The target is a CspA family cold shock protein from Parvularcula, possibly one domain of the full protein; the binder is a 63-residue minibinder.

Target sequence: MGEGVFAGSDRTGSGDEPREVRGTVKWFDQTKGYGFITPDDGGSDIMIHSSCLRSSGVENPEEGDAITCEAIRRDKGLQATKILNLTCSEKRPVPSQIPPRDLPDGPLTTVTVKWFSRAKGYGFLQEEGSSEDIFVHMETVRAGGFSELETGQRLDASLVRGPKGWMAKAVAPHRAH

Starting binder sequence, the first reference: PEKLSPSEFMAMMDFMYYMRYMYYEARRRGGSRRELRYYRRQIRFFDRLFDEMERNPDEFFAQ

The two are predicted to dock like this:
């Protein structure tokens, strides 16, 4: 419940009081026995040493793993002293009904933008003649060459059927037929 | 348009799980750093979004 309580830009005095930091493993070099965490709030990177992993019962952090740690300031910067949680986001329960990884993209279908919020980073499309909502994420929009979408705008989209709804895998400018 | 309907929320959840599935598959098959970064950014976005929804549900859900 306290995600973001730590700003990650903690500049408190060195060595005495560990602070809890949430972040993502930036990289970990098993040969050298250390790596870094990128804090979620954009603060300074936090060093992890293999001794800290071992004492915390954690193995093999990989780039992209979600990590929560206690960190203190040392001469060389922030250093993790204890790993409280290490999980890859992929370890969250994956529904047995998720789309197969090789499900082919359907042909491009004409859709209209139901609404899109640039501030929230997502929105929804609808296929003509259907009331079913189609999720679209900002990254998909950018990959299609758009910086934003407007309500009512026509697009061509490649759709994938999920267990509970539709999602846009790709979008492109509408071509008149 | 500004708040999630039940069907919109379910479609969003499907996309989030699809991104997690794709990330896991890419890690298993040794996908490129660029590909993994793409999926990781999407997953991180959803993690922050769900935290915001828990803190401020009225901003996200129709009542």
């Amino acid at each position: 419940m306290g995600e973001g309580v730590f700003a990650g830009s903690d500049r408190t005095g060195s060595g005495d009081e560990p602070r809890e930091v949430r972040g993502t493993v930036k990289w970990f070099d098993q040969t050298k026995g250390y790596g870094f965490i990128t804090p979620d709030d954009g603060g300074s990177d936090i060093m992890i040493h293999s001794s800290c992993l071992r004492s915390s019962g954690v193995e093999n952090p990989e780039e992209g793993d979600a990590i929560t740690c206690e960190a203190i300031r040392r001469d060389k910067g922030l250093q993790a002293t204890k790993i409280l949680n290490l999980t890859c986001s992929e370890k969250r329960p994956v529904p047995s009904q998720i789309p197969p990884r090789d499900l082919p993209d359907g042909p491009l279908t004409t859709v209209t933008v139901k609404w899109f919020s640039r501030a929230k980073g997502y929105g929804f499309l609808q296929e003509e003649g259907s009331s079913e909502d189609i999720f679209v994420h900002m990254e998909t929009v950018r990959a299609g060459g758009f910086s934003e979408l407007e309500t009512g705008q026509r697009l061509d989209a490649s759709l994938v059927r999920g267990p509970k709804g539709w999602m846009a895998k790709a979008v492109a400018p509408h071509r008149a037929h | 348009p500004e708040k999630l309907s039940p069907s919109e929320f379910m479609a969003m959840m499907d996309f989030m799980y699809y991104m997690r599935y794709m990330y896991y598959e890419a890690r298993r098959r040794g996908g490129s750093r660029r590909e993994l970064r793409y999926y990781r950014r999407q997953i991180r976005f959803f993690d922050r979004l769900f935290d915001e929804m828990e803190r401020n549900p009225d901003e996200f859900f129709a009542q």

All structures described here are computed models, and every change in binding is an estimate from a structure predictor's view of the interface, with nothing measured in the lab.

The first candidate carries Arg40His + Glu54Pro, and its predicted affinity is lower than that of the reference. Both positions lie on the binder's second helix, and neither side chain has a steady contact with the target before or after the change. The effect is therefore indirect: the modelled pose shifts, the backbone hydrogen bond from binder Glu2 to target Lys120 disappears, and new packing of Met10 on target Lys26, and of Met13 and Tyr17 on target Trp27, does not compensate. Proline fits poorly inside a helix, which may contribute. The reference stays as it was.

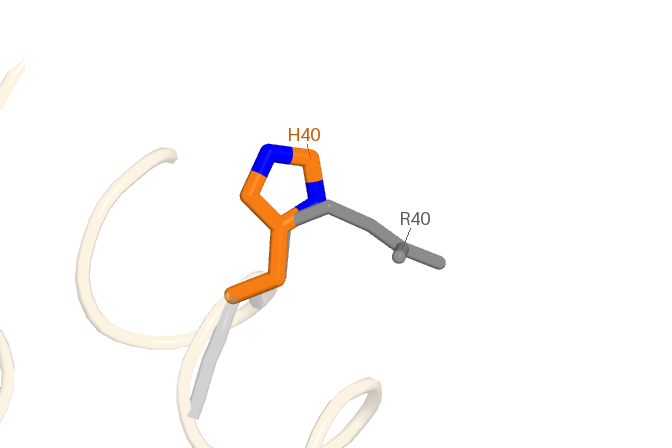
Close-up of Arg40His, with the old side chain in gray and the new one in orange; target residues would be blue, but none is close enough to be drawn. Each close-up shows one of several predicted models, with close polar atoms joined by dashes; some don't hold up in repeat predictions, and the text doesn't count them.

The next candidate combines Tyr17Arg + Asp47Asn + Glu54Asp, and predicted affinity is essentially unchanged. Tyr17, on the first helix, packs on target Pro95; Arg17 packs on target Ile98 instead. Positions 47 and 54, on the second helix, touch nothing steadily in either version. With a small shift in pose, Tyr18 gains packing on target Leu103 while Asp14 loses its packing on Gly162. One plausible reading is that these modest exchanges cancel out. The reference is kept.

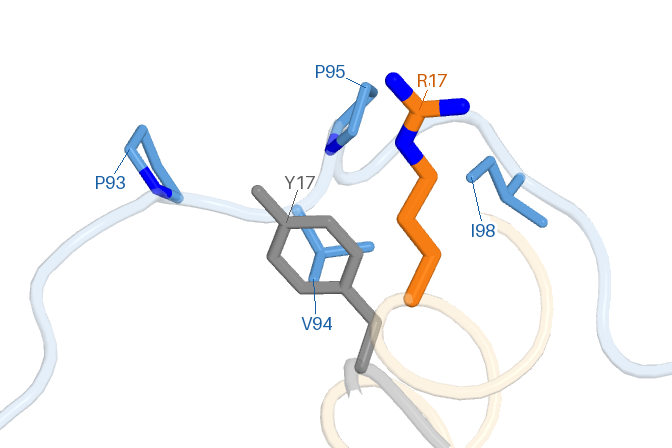
Close-up of Tyr17Arg, with target residues Pro93, Val94, Pro95 and Ile98.

Leu4Met + Ile43Tyr leaves predicted affinity about where it was. Residue 4 sits in the loop before the first helix, and leucine and methionine alike pack on target Trp115, Tyr122 and Phe124. Residue 43, on the second helix, has no steady target contact as isoleucine or as tyrosine. The near-neutral result fits the exchange of one flexible, nonpolar side chain for another on an aromatic surface. The reference does not change.

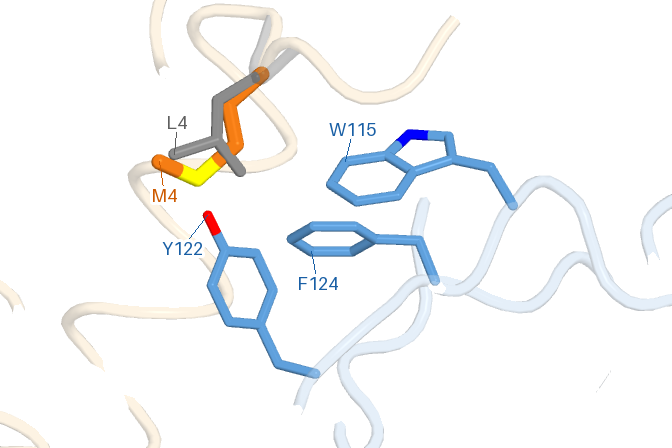
Close-up of Leu4Met, with target residues Trp115, Tyr122 and Phe124.

Glu2Phe + Leu4Val is computed to be unfavorable. Both residues belong to the loop before the first helix. In the reference, the backbone of Glu2 hydrogen-bonds to target Lys120, and Leu4 packs on Trp115, Tyr122 and Phe124. The model does not place this variant reliably, so its new contacts cannot be read. Valine is shorter than leucine and may fill the aromatic site less well, but phenylalanine at position 2 could equally be responsible. The reference remains in place.

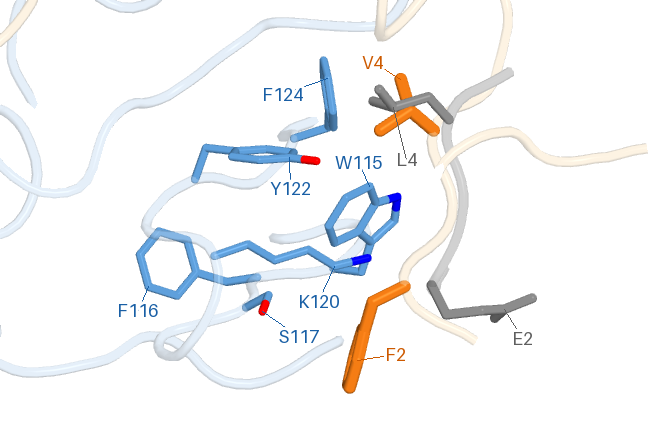
Close-up of Glu2Phe and Leu4Val, with the variant laid onto the earlier design's pose and target residues including Trp115, Lys120, Tyr122 and Phe124.

In Met12Leu + Asp14Ser, both changes fall on the first helix, and predicted affinity falls. Met12 packs on target Tyr122 and Phe135; Leu12 packs on Phe124 and Phe135. Asp14 packs on Gly162, Pro163 and Lys164, and its side chain hydrogen-bonds to the backbone of Lys164 and Gly165. Ser14 keeps only the packing on Lys164. Elsewhere, Gln42 no longer packs on Glu139. The lost polar contacts probably matter, though the two changes cannot be separated. This candidate is not carried forward.

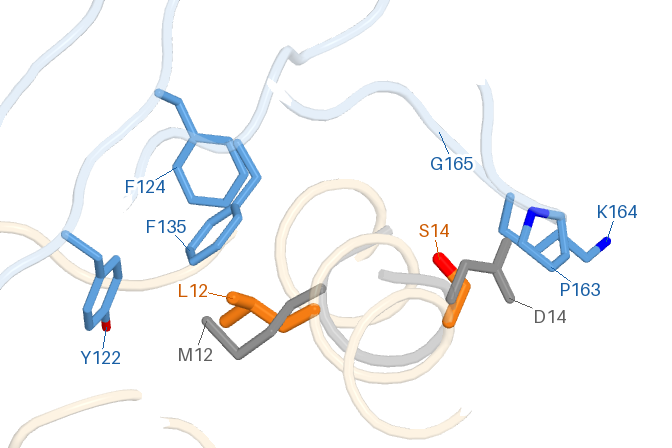
Close-up of Asp14Ser and Met12Leu, with target residues including Tyr122, Phe124, Phe135, Lys164 and Gly165.

Ser7Asn + Phe46Val is predicted to destabilize the complex. Ser7, on the first helix, hydrogen-bonds to target Asp133, whereas Asn7 only grazes that residue. Phe46, on the second helix, packs on target Phe135, whereas Val46 has no steady contact. A new hydrogen bond between Gln42 and target Glu139 does not make up the difference. Valine is smaller than phenylalanine and lacks its ring, which likely explains the lost packing at position 46. The reference holds.

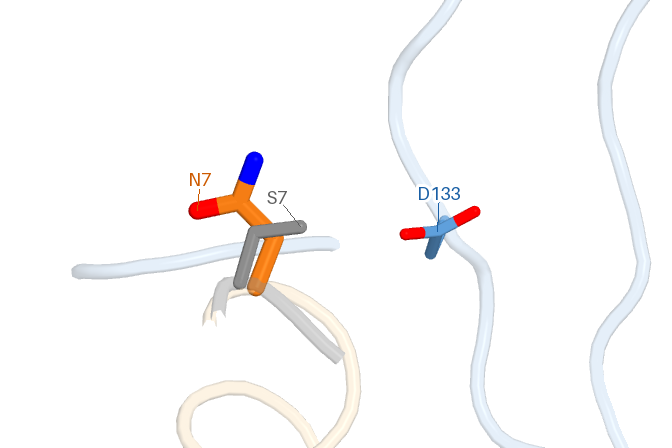
Close-up of Ser7Asn, with target residue Asp133.

Phe15Arg + Arg44Phe has a strongly negative predicted effect. Phe15, on the first helix, packs on target Phe135, His137 and Met167, while Arg44, on the second helix, has no steady partner. The model offers no dependable placement for the variant, so the replacement contacts are unknown. A likely contributor is the positive charge that arginine brings to a site lined by two aromatic residues and a methionine. The reference is unchanged.

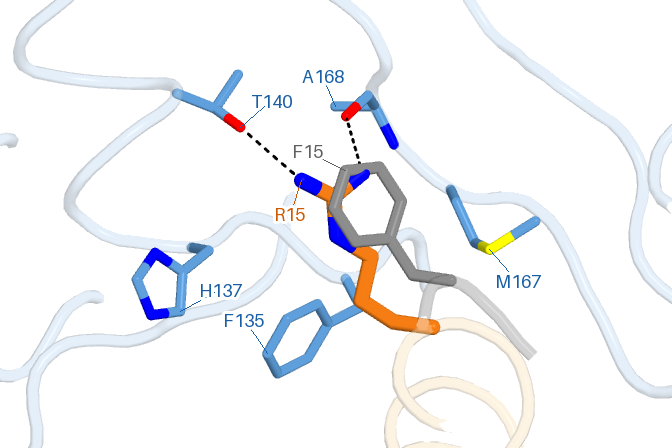
Close-up of Phe15Arg, with target residues including Phe135, His137 and Met167.

With Glu2His + Asp14Ser + Phe45Trp, predicted affinity rises, and this candidate becomes the new reference. In the first loop, Glu2 gives up its backbone hydrogen bond to target Lys120, and His2 packs on Trp115. Ser14 keeps side-chain hydrogen bonds to the backbone of Lys164 and Gly165, and packs on Gly162, Lys164 and Gly165. On the second helix, Phe45 packs on Lys120, Tyr122 and His137; Trp45 packs on Tyr122, Phe135 and His137. Tyr17 gains Pro163 and Lys164, and Tyr18 gains Val160, while Phe15 loses Met167 and Phe46 loses Phe135. The larger aromatic surface of tryptophan may help, but none of the three changes can claim the gain alone.

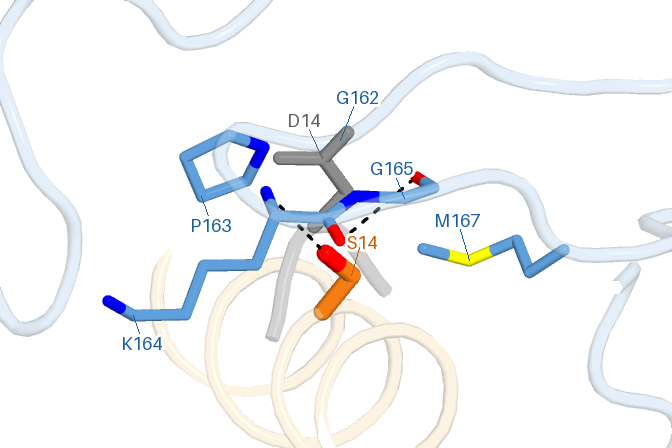
Close-up of Asp14Ser, with target residues Gly162, Pro163, Lys164, Gly165 and Met167.

Ala11Ile + Met22Glu + Arg44Tyr lowers predicted affinity. Ala11, on the first helix, lies lightly against several target residues, among them Phe124, Asp133 and Gly165; Ile11 packs on those three. Met22 grazes target Arg101, a contact Glu22 lacks, and position 44 has no steady contact in either version. Met12 gains Phe124, Ser14 gains Pro163 and Phe15 gains Val160. In exchange, Leu4 loses Phe124, Ser7 loses its hydrogen bond to Asp133, and Glu8 loses its packing on Asp133. Isoleucine is much bulkier than alanine and may push neighboring contacts apart. The reference stands.

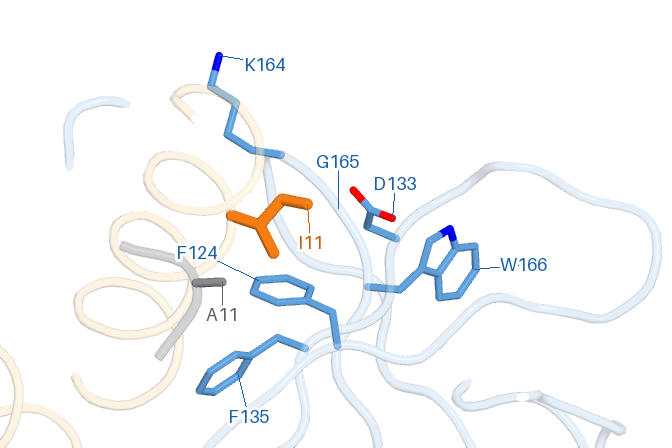
Close-up of Ala11Ile, with target residues including Phe124, Asp133, Lys164 and Gly165.

Arg41Gln + Glu59Leu is computed to be highly unfavorable. Arg41, on the second helix, forms a salt bridge with target Glu139, while Gln41 has no steady contact. Glu59, in the C-terminal loop, grazes target Lys120, and Leu59 does not hold even that. Phe60 also loses its packing on Lys120, although Tyr38 gains packing on Pro99 and Glu139. Each change removes a charge near an oppositely charged target residue, a plausible but unproven cause of the drop. The reference stays.

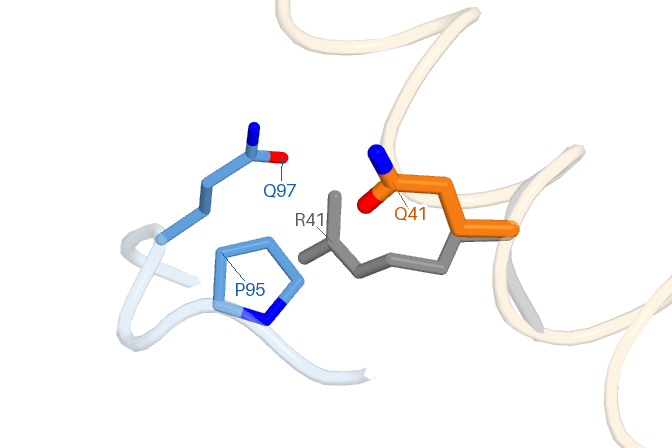
Close-up of Arg41Gln, with target residues Pro95 and Gln97.

Tyr18Trp + Trp45Leu + Glu59Lys brings a large fall in predicted affinity. In the reference, Tyr18 packs on target Val160 and Met167, Trp45 on Tyr122, Phe135 and His137, and Glu59 lies loosely against Lys120. The variant cannot be positioned with confidence, so the fate of these contacts is unclear. Leucine is smaller than tryptophan and has no aromatic ring, which may weaken the second helix's hold, but the share of each change is unknown. This candidate is set aside.

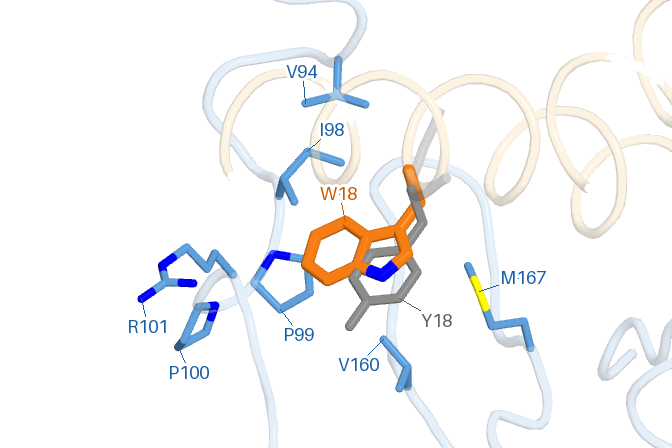
Close-up of Tyr18Trp, with the variant laid onto the earlier design's pose and target residues including Ile98, Pro99, Val160 and Met167.

Met12Leu + Arg41Gln is predicted to destabilize the complex severely. Before the changes, Met12 packs on target Tyr122 and Phe135 from the first helix, and Arg41 forms its salt bridge with Glu139 from the second. Afterward, the modelled arrangement is too uncertain to interpret. Uncharged glutamine cannot replace that salt bridge, but the contacts do not show how much of the loss comes from either position. The reference is retained.

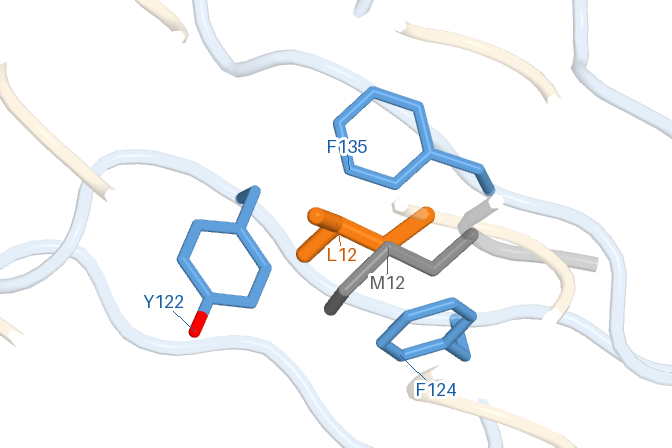
Close-up of Met12Leu, with target residues Tyr122, Phe124 and Phe135.

For Met12Trp + Arg27Tyr, predicted affinity is far lower. Met12 packs on Tyr122 and Phe135 in the reference; Arg27, farther along the first helix, has no steady target contact there. No trustworthy position emerges for the new side chains. Tryptophan is bulkier and more rigid than methionine, so crowding at position 12 is a reasonable suspicion, not a demonstrated cause. The reference does not move.

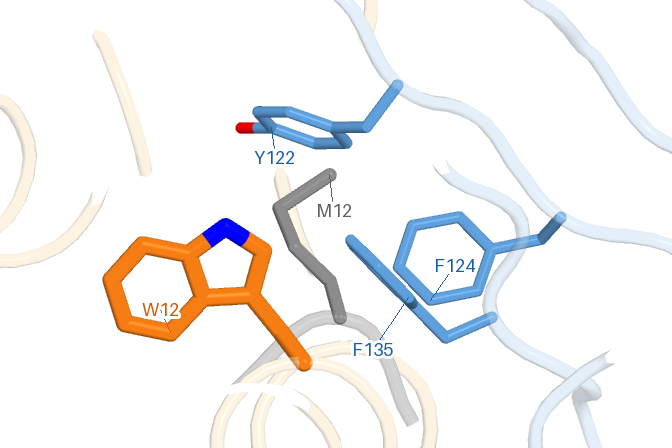
Close-up of Met12Trp, with target residues Tyr122, Phe124 and Phe135.

Lys3Phe + Met12Ile also has a strongly negative predicted effect. Lys3, in the first loop, merely grazes target Trp115, and Phe3 has no steady contact. Met12 packs on Tyr122 and Phe135, whereas Ile12 packs on Phe124 and Phe135. The pose shifts: Leu4 loses Phe124, and Ser14 loses Gly162 and its hydrogen bond to the backbone of Lys164. Ser14 gains Pro163, and Phe15 gains Gly162 and Gly165. Isoleucine is stiffer than methionine and may adapt less easily to the aromatic site. The reference is still the same.

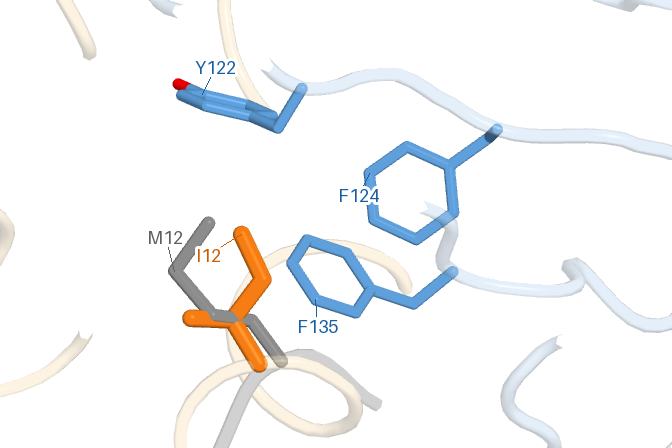
Close-up of Met12Ile, with target residues Tyr122, Phe124 and Phe135.

Met10Gly + Gln42Tyr is computed to be favorable, and it becomes the new reference. Met10, on the first helix, packs on target Lys164; Gly10 only skims Lys164 and Gly165. On the second helix, Gln42 hydrogen-bonds to His137 and Glu139, while Tyr42 packs on both. Ala11 gains a backbone-to-backbone hydrogen bond with Lys164 and packing on Gly165, and Phe15 regains Met167. Against this, Ser14 loses packing on Gly165, Tyr18 loses Val160, and Arg41 loses its salt bridge with Glu139. Removing the side chain at position 10 may let the first helix settle closer, though the contribution of Tyr42 is not isolated.

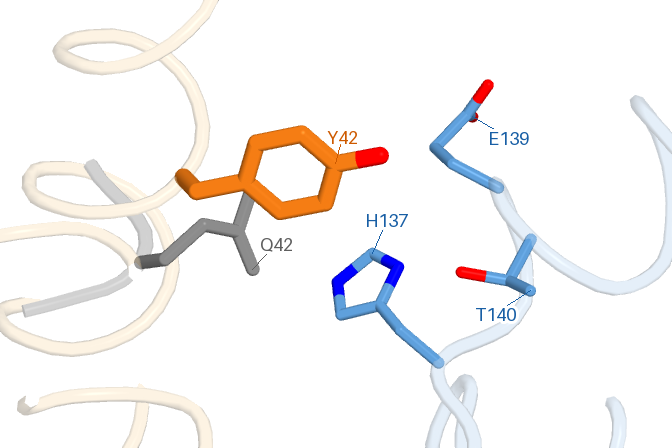
Close-up of Gln42Tyr, with target residues His137, Glu139 and Thr140.

Glu8Met + Tyr42Met raises predicted affinity again, and the reference now carries both changes. Glu8, on the first helix, forms a salt bridge with target Lys114, hydrogen-bonds to Trp115, and packs on Trp115, Phe124 and Asp133, but its negative charge lies near that of Asp133. Met8 packs on all four residues without that repulsion, a likely advantage. Met42 packs on His137 and Glu139, just as Tyr42 does. His2 also gains Ser117, and Tyr21 gains Pro100. How the gain divides between the two changes is unknown.

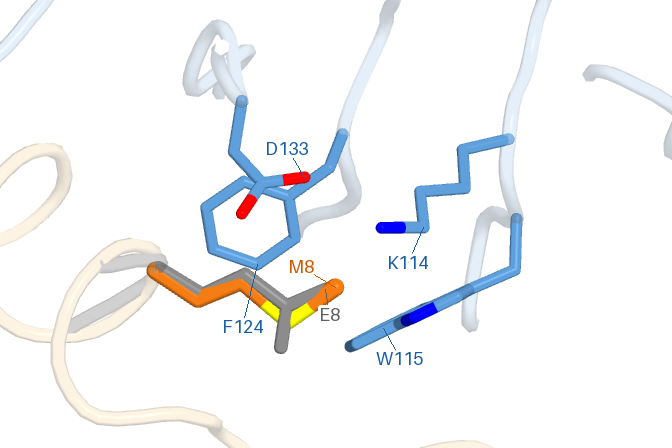
Close-up of Glu8Met, with target residues Lys114, Trp115, Phe124 and Asp133.

Met12Leu + Phe15Trp sharply reduces predicted affinity. Leu12 keeps packing on target Tyr122 and Phe135, but Trp15 holds only Phe135 and Met167, without the His137 contact of Phe15. Ala11 loses its backbone hydrogen bond with Lys164, and Met42 loses Glu139, while Trp45 gains Phe135. The larger tryptophan may disturb the fit of the first helix, yet these contact changes look small beside the size of the drop. The reference is not replaced.

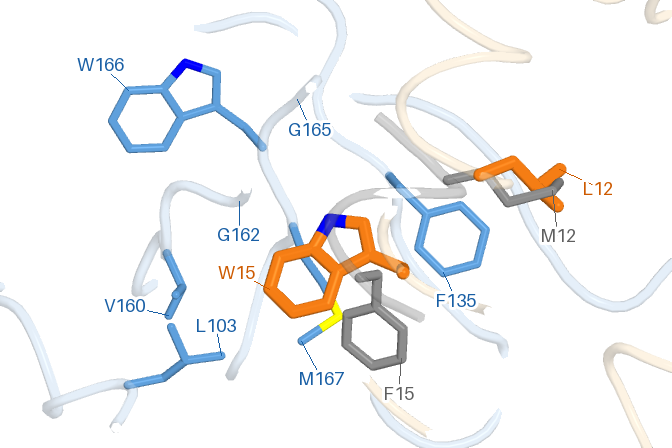
Close-up of Phe15Trp and Met12Leu, with target residues including Phe135, Val160, Gly165 and Met167.

The overall best design is therefore the reference carrying Glu2His + Glu8Met + Met10Gly + Asp14Ser + Gln42Met + Phe45Trp relative to the start. Its predicted affinity is much higher than that of the starting binder, and its interface is modelled with confidence.

Final binder sequence: PHKLSPSMFGAMMSFMYYMRYMYYEARRRGGSRRELRYYRRMIRWFDRLFDEMERNPDEFFAQ

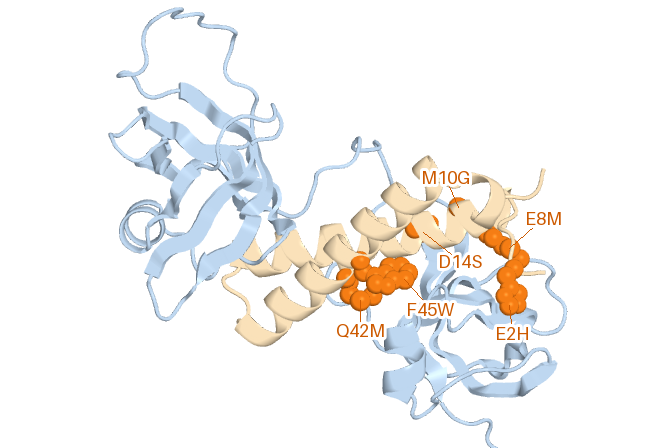
The whole final complex, with the target in pale blue, the binder in pale orange, and the side chains that differ from the start as orange spheres.

The predictions favor a binder that covers the target's aromatic strand surface with nonpolar side chains and places a few polar groups at its edges. On the first helix, Met12 and Phe15 look central: every candidate that replaces either one is predicted to bind less well, although always alongside another change. Position 12 favors methionine over leucine, isoleucine or tryptophan, and position 15 favors phenylalanine over arginine or tryptophan. Position 8 suits a nonpolar side chain that spans Trp115 and Phe124 without placing a negative charge beside Asp133. Position 4 accepts leucine or methionine, while valine appears only in a weaker candidate.

Near Lys164 and Gly165, small residues seem to suit positions 10, 11 and 14. Ser14 can hydrogen-bond to the target's backbone there, but it appears in both a weaker and a stronger candidate, so its value depends on the surrounding pose. On the second helix, a large aromatic residue at position 45 and a side chain at position 42 that packs on His137 and Glu139 are favored, and Phe46 adds packing on Phe135 and His137. Salt bridges at the rim are less decisive: Arg41Gln occurs in two much weaker candidates, yet the Arg41 bridge to Glu139 is also lost in one that improves.

What the predictions advise against is charge at position 15, extra bulk at position 11, and proline within the second helix, with the caution that none of these changes was tried alone.